The target was the Syd protein from Gammaproteobacteria: MSEKNQISQVWQQFVDKWLELAKQNGFPEITADENWPSPCEFQQQEKTFWQPVKQDETLGFENVEHAIGYKLNDEFKTFFTLYYADNFDAKHSDGELQYLQAWSKPDFERLQQNLIGHLMMKGRLKQTPTLFFAVTDEEDLNIVVDNLTGKVALEYVGKEPHQTLANSLSAFIQQTTPVISQ

The starting design was a 64-residue minibinder: MYNLPKEALEKVEEIVREHPGDESEVFREIHIEFAKKGKSEYWANAIFYAFDFIDENPKELGIA

Here is the predicted structure of the unmutated complex.
Amino acid sequence: MSEKNQISQVWQQFVDKWLELAKQNGFPEITADENWPSPCEFQQQEKTFWQPVKQDETLGFENVEHAIGYKLNDEFKTFFTLYYADNFDAKHSDGELQYLQAWSKPDFERLQQNLIGHLMMKGRLKQTPTLFFAVTDEEDLNIVVDNLTGKVALEYVGKEPHQTLANSLSAFIQQTTPVISQ
Amino acid sequence: MYNLPKEALEKVEEIVREHPGDESEVFREIHIEFAKKGKSEYWANAIFYAFDFIDENPKELGIA
């Protein structure tokens, strides 16, 4: 079974668990921004809520790979191309985290630019290329995929990764549980 | 240009000047200021401006 199939199934399972929580406890409410729309938005009783929505398989990271000159980890690329969504809160045995996602197609383009900036920073610092996909409660501590090994690790911005958490993005996601805070 | 408002350009310059010769710390503080959990429209451009500002001002920063 390909890595693309495993990450797709694993991420879909996480998102399905999130949807179960939202159906039971209410979908998260947001303030709509007419200048920053998303397919994730829906209206009920004059309030705006959001839910994840599958992407239509037209987005990728070829432009990022062209800009930086090397290929990105396949699980990472699949993780960001399955759904449009707001960020997902999750818990792990080591603490709380928030998975990043693209809110819309323009937000996906912003993610691409920020990833290029990050990867060029890593190159300038002569550090291992890493791919951020989640944030923690510390504002300078991210969770990343090591692009050379596929392993998931903690990384302070400007430093090399310092603690491996899982052997792959799929393995890491399986260690987490979605949370919806009110 | 870097497509940054004047205030953002000045903030990047301030961060760079506060950490002469310590680019790791510069980029940490740029992240704190601009990344906004991946939602900032200025983060990548702030990084690129910092590269150029550092490279163009080595004497002021004590690098050359």
């Amino acid at each position: 079974m390909s890595e693309k199939n495993q990450i797709s199934q694993v991420w879909q399972q996480f998102v399905d668990k999130w949807l179960e929580l939202a159906k039971q406890n209410g979908f998260p409410e947001i303030t709509a921004d007419e200048n920053w729309p998303s397919p994730c938005e829906f209206q009920q009783q004059e309030k705006t809520f959001w839910q994840p929505v599958k992407q239509d398989e037209t987005l990728g990271f070829e432009n990022v790979e062209h800009a930086i000159g090397y290929k990105l980890n396949d699980e990472f690329k699949t993780f960001f191309t399955l759904y449009y969504a707001d960020n997902f809160d999750a818990k792990h045995s080591d603490g709380e985290l928030q998975y990043l996602q693209a809110w819309s197609k323009p937000d996906f383009e912003r993610l691409q630019q920020n990833l290029i900036g990050h990867l060029m920073m890593k190159g300038r610092l002569k550090q291992t290329p890493t791919l951020f996909f989640a944030v923690t409660d510390e504002e300078d501590l991210n969770i990343v995929v090591d692009n050379l090994t596929g392993k998931v690790a903690l990384e302070y911005v400007g430093k090399e990764p310092h603690q491996t958490l899982a052997n792959s993005l799929s393995a890491f996601i399986q260690q987490t549980t979605p949370v919806i805070s009110q | 240009m870097y497509n940054l408002p004047k205030e953002a350009l000045e903030k990047v310059e301030e961060i760079v000047r506060e950490h002469p010769g310590d680019e790791s710390e510069v980029f940490r503080e740029i992240h704190i200021e601009f990344a906004k959990k991946g939602k900032s429209e200025y983060w990548a451009n702030a990084i690129f401006y910092a590269f150029d500002f550092i490279d163009e001002n080595p004497k002021e920063l004590g690098i050359a």

The site centred on a Syd helix carrying Arg110, Asn114, Gly117, Met120, Met121 and Arg124. Beside it lay strand residues such as Phe132, Val135 and Asn142, and loops bearing Glu139, Asp140 and Val157. The binder met this surface with its second helix (including positions 23 to 32), a loop (37 to 41) and its third helix (43 to 58). Every residue numbered above 64 here is Syd's. The structures, and the effects of each mutation, were predicted computationally rather than measured.

The first candidate changed binder Lys37 to Ala and Asp55 to Asn. Lys37 had rested on Syd's Val135, and Asp55 had formed a salt bridge with Arg124. In the prediction, it underperformed the starting design, which remained the current lead. Ala37 made no lasting contact, and Asn55 offered Arg124 only a hydrogen bond. Losing the charge pair may have contributed.

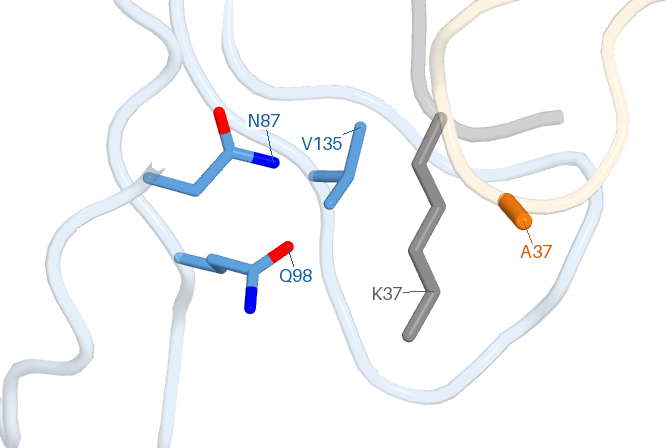
Lys37 to Ala near Syd's Gln98 and Val135, with the old side chain gray, the new one orange and target residues blue. In every panel, a dashed line is a polar contact in that particular model; the text follows the consensus of the predictions, so the two can differ.

Next came Phe27 to Met and Ala44 to Ile. Phe27 had lain against Syd's Met121, Arg124 and Leu125, while Ala44 touched Gln113 and bonded to Asn114 through its backbone. The pair was predicted to leave a far poorer binder. Met27 reached only Met121, Ile44 gained Gly117 but lost the backbone bond, and the binder shifted. Either the missing ring or the added bulk could have been responsible.

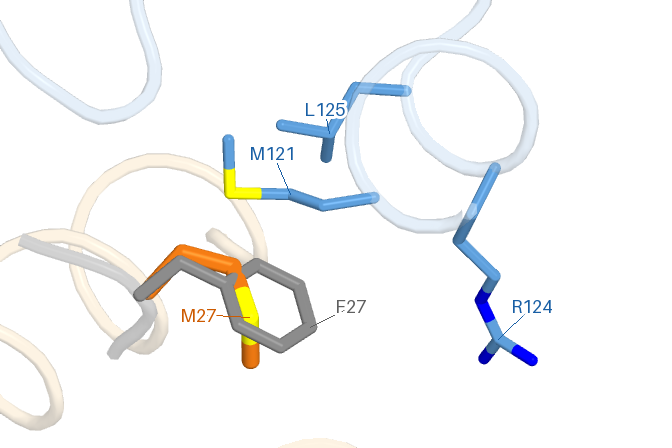
Phe27 to Met, with Syd's Met121, Arg124 and Leu125.

Ile32 to Val and Phe48 to Leu altered residues that touched Syd's Glu139 and Asp140, and Gly117 and Met120, respectively. With these swapped in, modelled binding ended up weaker. Val32 kept only Glu139 and Leu48 only Met120, suggesting that the smaller side chains covered too little surface.

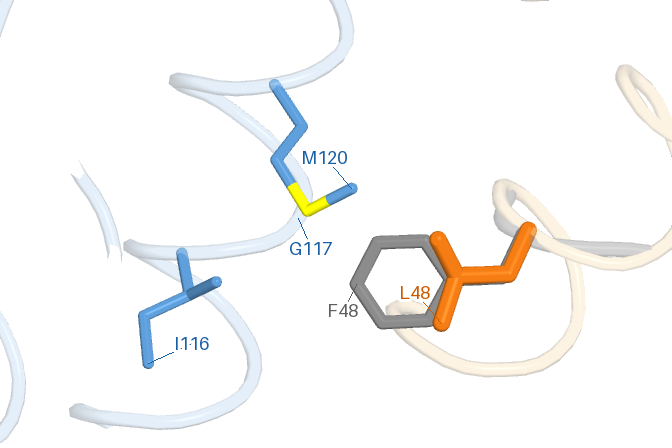
Phe48 to Leu, with Syd's Ile116, Gly117 and Met120.

Another candidate paired Phe48 to Leu with Trp43 to Tyr, where the tryptophan had leaned on Syd's Asn114 and Phe132. Relative to the current lead, the predicted association hardly changed, and neither mutation was kept. Tyr43 lost Phe132 and Leu48 again lost Gly117, so the contacts did not explain why this pair was tolerated.

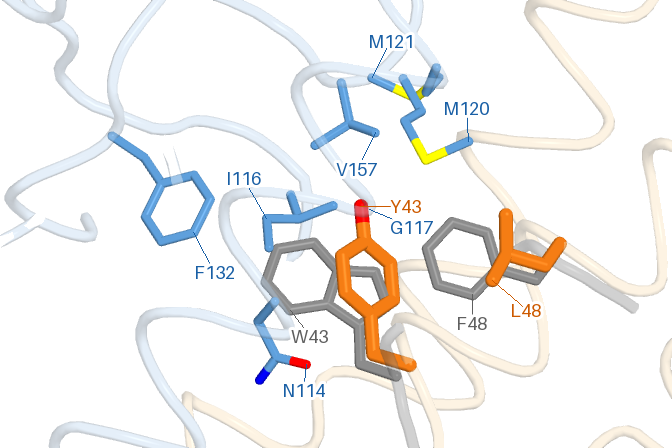
Trp43 to Tyr and Phe48 to Leu, with Syd's Asn114, Gly117, Met120 and Phe132.

Glu23 to His and Phe27 to Ile replaced a salt bridge to Syd's Arg124 and the ring beside that arginine. Following these mutations, the binder was expected to bind much less tightly. It could not be placed reliably on Syd, leaving no new contacts to interpret.

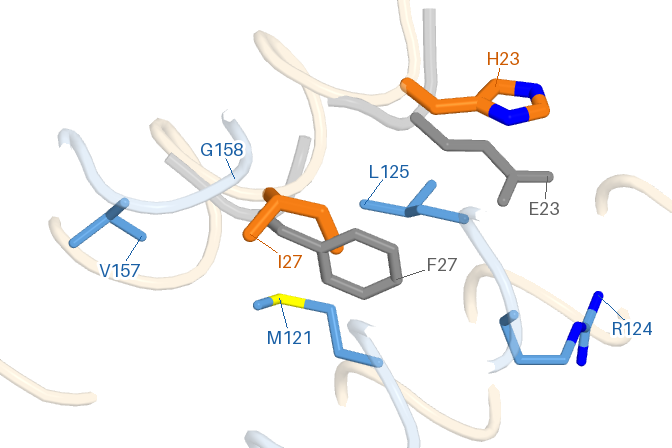
Phe27 to Ile and Glu23 to His, with Syd's Met121, Arg124 and Leu125.

Phe27 to Leu came with Glu41 to Trp, at a loop position that only grazed Syd's Arg110. This binder fell far below the current lead in the prediction. Trp41 settled against Arg110, while Leu27 kept Met121 and Leu125 but lost Arg124. A flat ring may suit that arginine better than a branched chain, though the tryptophan could also have been costly.

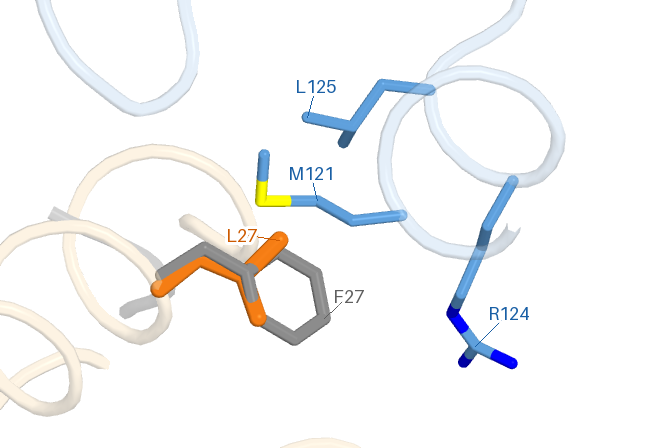
Phe27 to Leu, with Syd's Met121, Arg124 and Leu125.

Phe27 to Lys and Phe51 to Tyr changed rings that both touched Syd's Met121 and Arg124, with Phe51 also covering Met120. The predicted result was a far poorer binder, with no dependable placement on the target. A positive charge beside Arg124 and its oily neighbours was plausibly unfavorable, but its effect was not isolated.

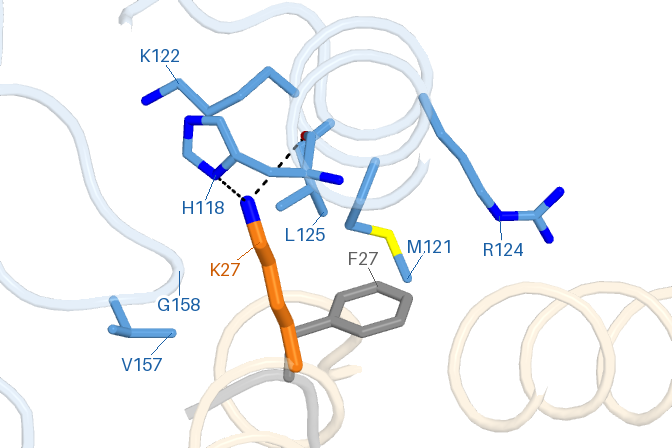
Phe27 to Lys, with Syd's Met121, Lys122, Arg124 and Leu125.

Lys39 to Arg was combined with Phe48 to Leu. Lys39 had bonded through its backbone to Syd's Arg110, and Phe48 had covered Gly117 and Met120. Computed binding ended up weaker. Arg39 added a salt bridge to Asp86 and a hydrogen bond to Asn87, but Leu48 and Ile47 both missed Gly117, and Ala44 lost its bond to Asn114. The new polar contacts apparently could not offset a looser fit along the helix.

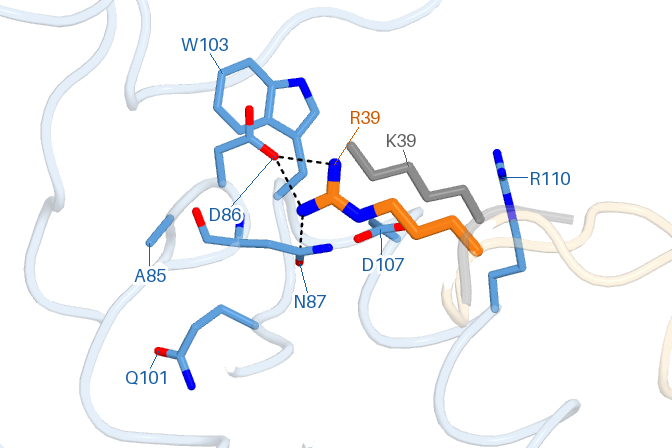
Lys39 to Arg, with Syd's Asp86, Asn87 and Arg110.

Ser24 to Thr and Arg28 to Lys followed. Ser24 had hydrogen-bonded to the backbone of Syd's Gly158, and Arg28 had paired with Asp140. The mutations greatly weakened the predicted association. Both interactions survived, and Thr24 even added packing against Gly158 and Lys159. Ile32, Ala44 and Ile47 lost contacts elsewhere, but these did not clearly explain so large a drop.

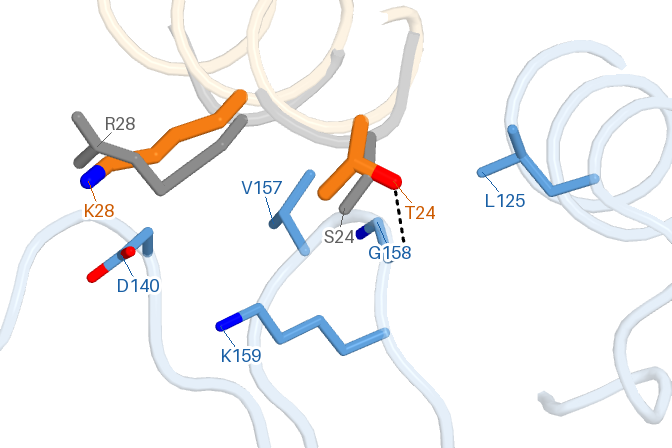
Ser24 to Thr and Arg28 to Lys, with Syd's Asp140, Gly158 and Lys159.

Lys37 to Ala returned with Phe51 to Met, changing the residues on Syd's Val135 and on the Met120, Met121 and Arg124 patch. The binder was expected to bind about as tightly as the current lead, which stayed in place. Ala37 again let go of Val135, but Met51 reached the whole patch, suggesting that a flexible hydrophobic chain could stand in for this ring.

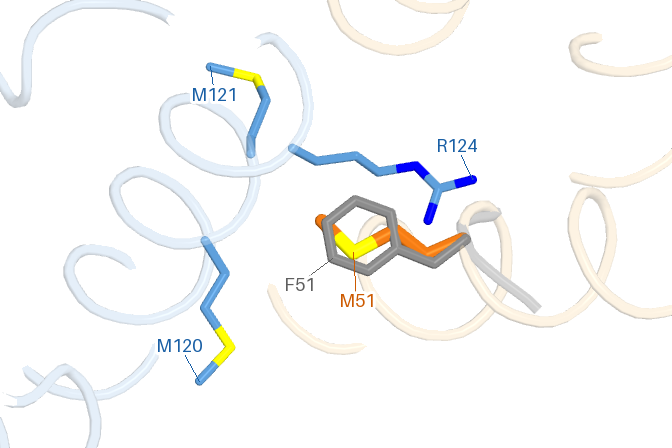
Phe51 to Met, with Syd's Met120, Met121 and Arg124.

Glu23 to Asp and Phe51 to Gln altered an acidic partner of Syd's Arg124 and the ring over its methionines. This candidate was predicted to underperform the current lead. Asp23 kept the salt bridge but no longer lay against the arginine, and Gln51 touched only Arg124. A polar amide was probably poor cover for Met120 and Met121.

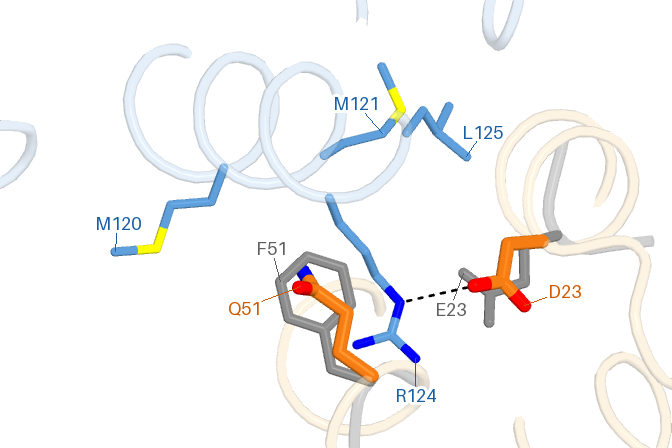
Phe51 to Gln and Glu23 to Asp, with Syd's Met120, Met121 and Arg124.

His31 to Met accompanied Phe51 to Tyr on that same patch. His31 had touched Syd's Val157 and hydrogen-bonded to the Glu139 backbone. The pair left a far poorer binder in the prediction. Met31 kept only Val157, while Tyr51 retained its packing and added bonds to the Met120 and Met121 backbone. The lost bond at 31, or the cost of burying a hydroxyl at 51, might have mattered.

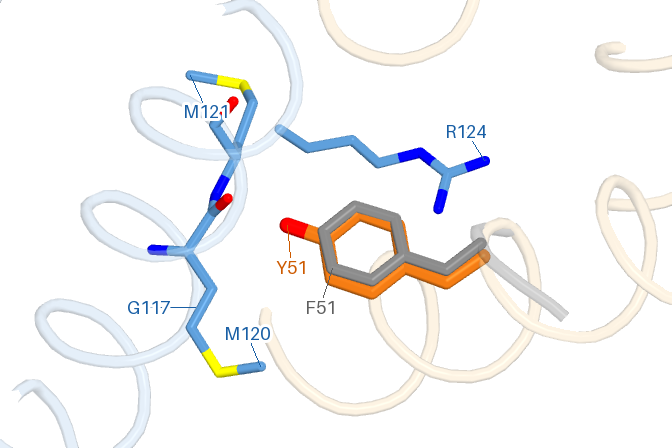
Phe51 to Tyr, with Syd's Met120, Met121 and Arg124.

His31 to Tyr and Trp43 to Tyr changed the residues facing Syd's Glu139 and Val157, and Asn114 and Phe132. With both swapped in, modelled binding ended up stronger, and this candidate became the current lead. Tyr31 gave up the Glu139 bond, lay against Asp140 and Val157, and hydrogen-bonded to Asn142. Tyr43 kept only Asn114, and Ser40 replaced Lys39 in bonding to Arg110. The longer reach of Tyr31 offered a plausible reason, although neither mutation was tested alone.

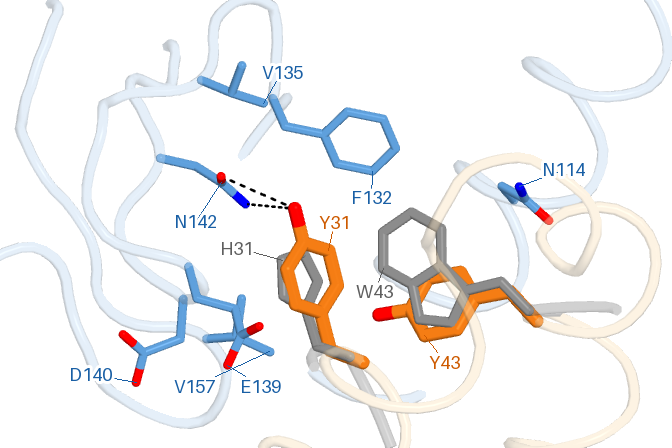
His31 to Tyr and Trp43 to Tyr, with Syd's Asn114, Asp140, Asn142 and Val157.

Tyr31 to Phe and Tyr43 to Lys then changed the residues bonded to Syd's Asn142 and resting on Asn114. Relative to the new lead, they sharply weakened the predicted association. Phe31 held only Val157. Lys43 still touched Asn114, but Ser40 lost its backbone bond there. This fitted a role for the Tyr31 hydroxyl, the ring at 43, or both.

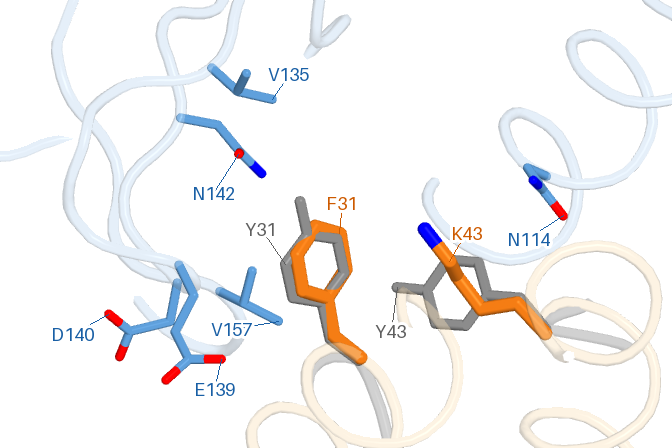
Tyr31 to Phe and Tyr43 to Lys, with Syd's Asn114, Asp140, Asn142 and Val157.

Ser24 to Asn and Ala44 to Tyr enlarged small residues that met Syd's Gly158, and Gln113 and Asn114. The binder was expected to bind less tightly. Asn24 moved its hydrogen bond to Gln127, and Tyr44 spread onto Ile116 and Gly117. Meanwhile Phe27 left Arg124 and Phe48 left Gly117, so the extra bulk may have displaced useful contacts.

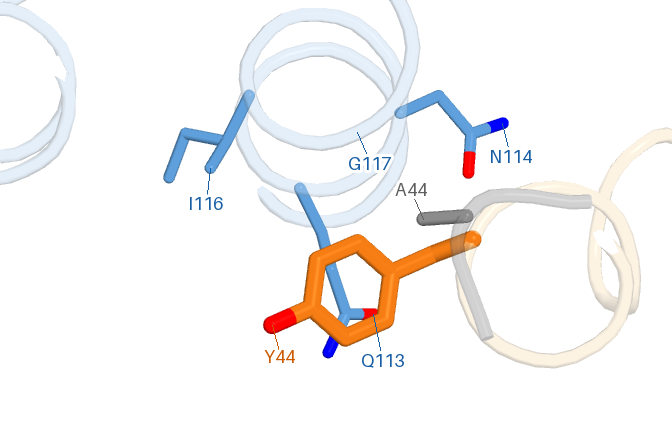
Ala44 to Tyr, with Syd's Gln113, Asn114, Ile116 and Gly117.

Gly38 to Phe in the loop and Pro58 to Ala in the third helix changed positions with no stable contact with Syd. This candidate outperformed the current lead in the prediction and replaced it. Phe38 nestled among Syd's Leu100, Phe132, Val135 and Asn142, with its backbone bonded to Asn114. Its neighbours Lys37 and Lys39 gained hydrogen bonds to Gln98 and the Gln101 backbone, respectively. Filling a largely hydrophobic patch was the likeliest reason, though Ala58, still clear of the target, might have helped the helix.

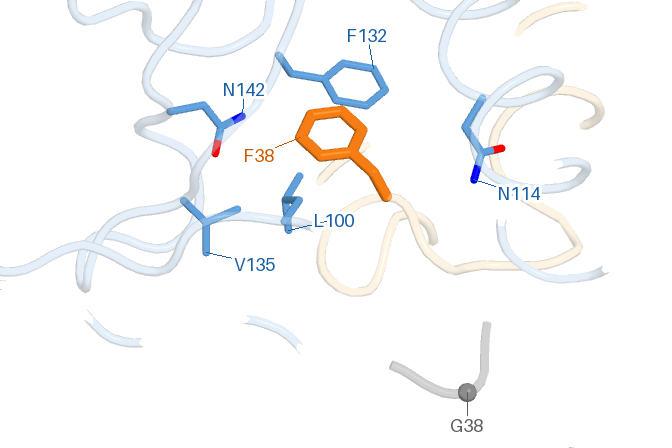
Gly38 to Phe, with the old binder laid onto the new pose beside Syd's Leu100, Phe132, Val135 and Asn142.

Lys39 to Met and Glu41 to Met came next. Lys39 by now formed a salt bridge with Syd's Asp107 and bonded to Gln101 and Arg110, while Glu41 rested on Arg110. The pair was predicted to leave a poorer binder. Met41 kept its contact, but Met39 only brushed Arg110 and Asn114, and Lys37 lost Gln98. Methionine probably could not sustain the loop's polar network.

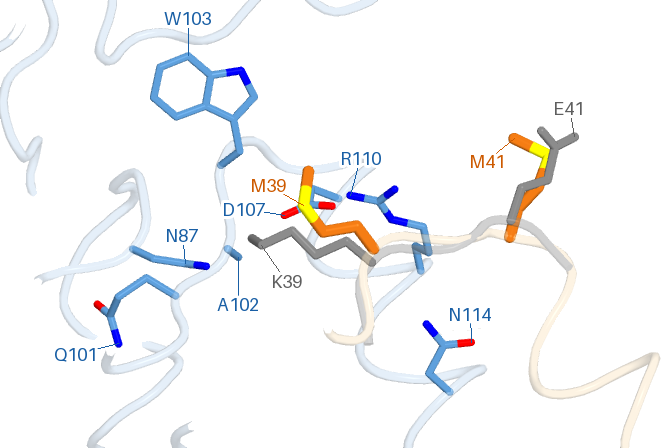
Lys39 to Met and Glu41 to Met, with Syd's Gln101, Asp107 and Arg110.

The best design carried His31 to Tyr, Gly38 to Phe, Trp43 to Tyr and Pro58 to Ala, and was predicted to bind far better than the start: MYNLPKEALEKVEEIVREHPGDESEVFREIYIEFAKKFKSEYYANAIFYAFDFIDENAKELGIA

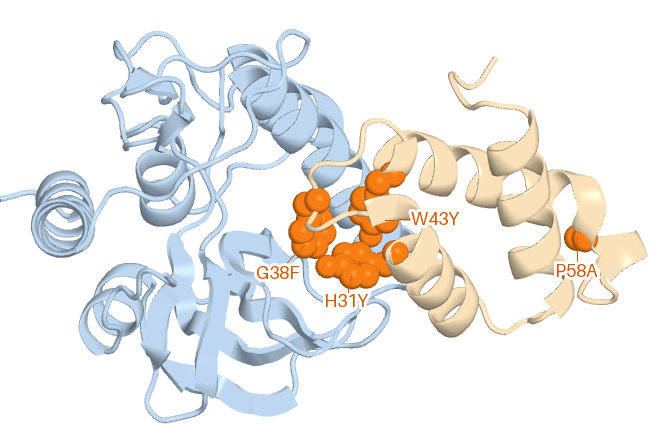
The final complex, with Syd pale blue, the binder pale orange and the side chains that differ from the start as orange spheres.

The predictions favored a binder that covered Syd's helix with hydrophobic side chains: Phe27 against Met121, Arg124 and Leu125, Ile47 and Phe48 over Gly117, and Phe51, or possibly Met, on the methionines. Beside the helix, they favored Phe38 in the patch around Phe132, Tyr31 reaching Asn142, and an aromatic residue at 43 against Asn114. The preferred design also matched Syd's charges, with Glu23 and Asp55 at Arg124, Arg28 at Asp140 and Lys39 at Asp107.

They disfavored candidates that replaced Phe27, enlarged Ser24 or Ala44, put Gln or Tyr at 51, or removed those charge pairs. Because mutations always came in pairs, these preferences for individual positions remained inferences. Added contacts alone were a poor guide, since several candidates gained some, lost established ones and were predicted to bind less well.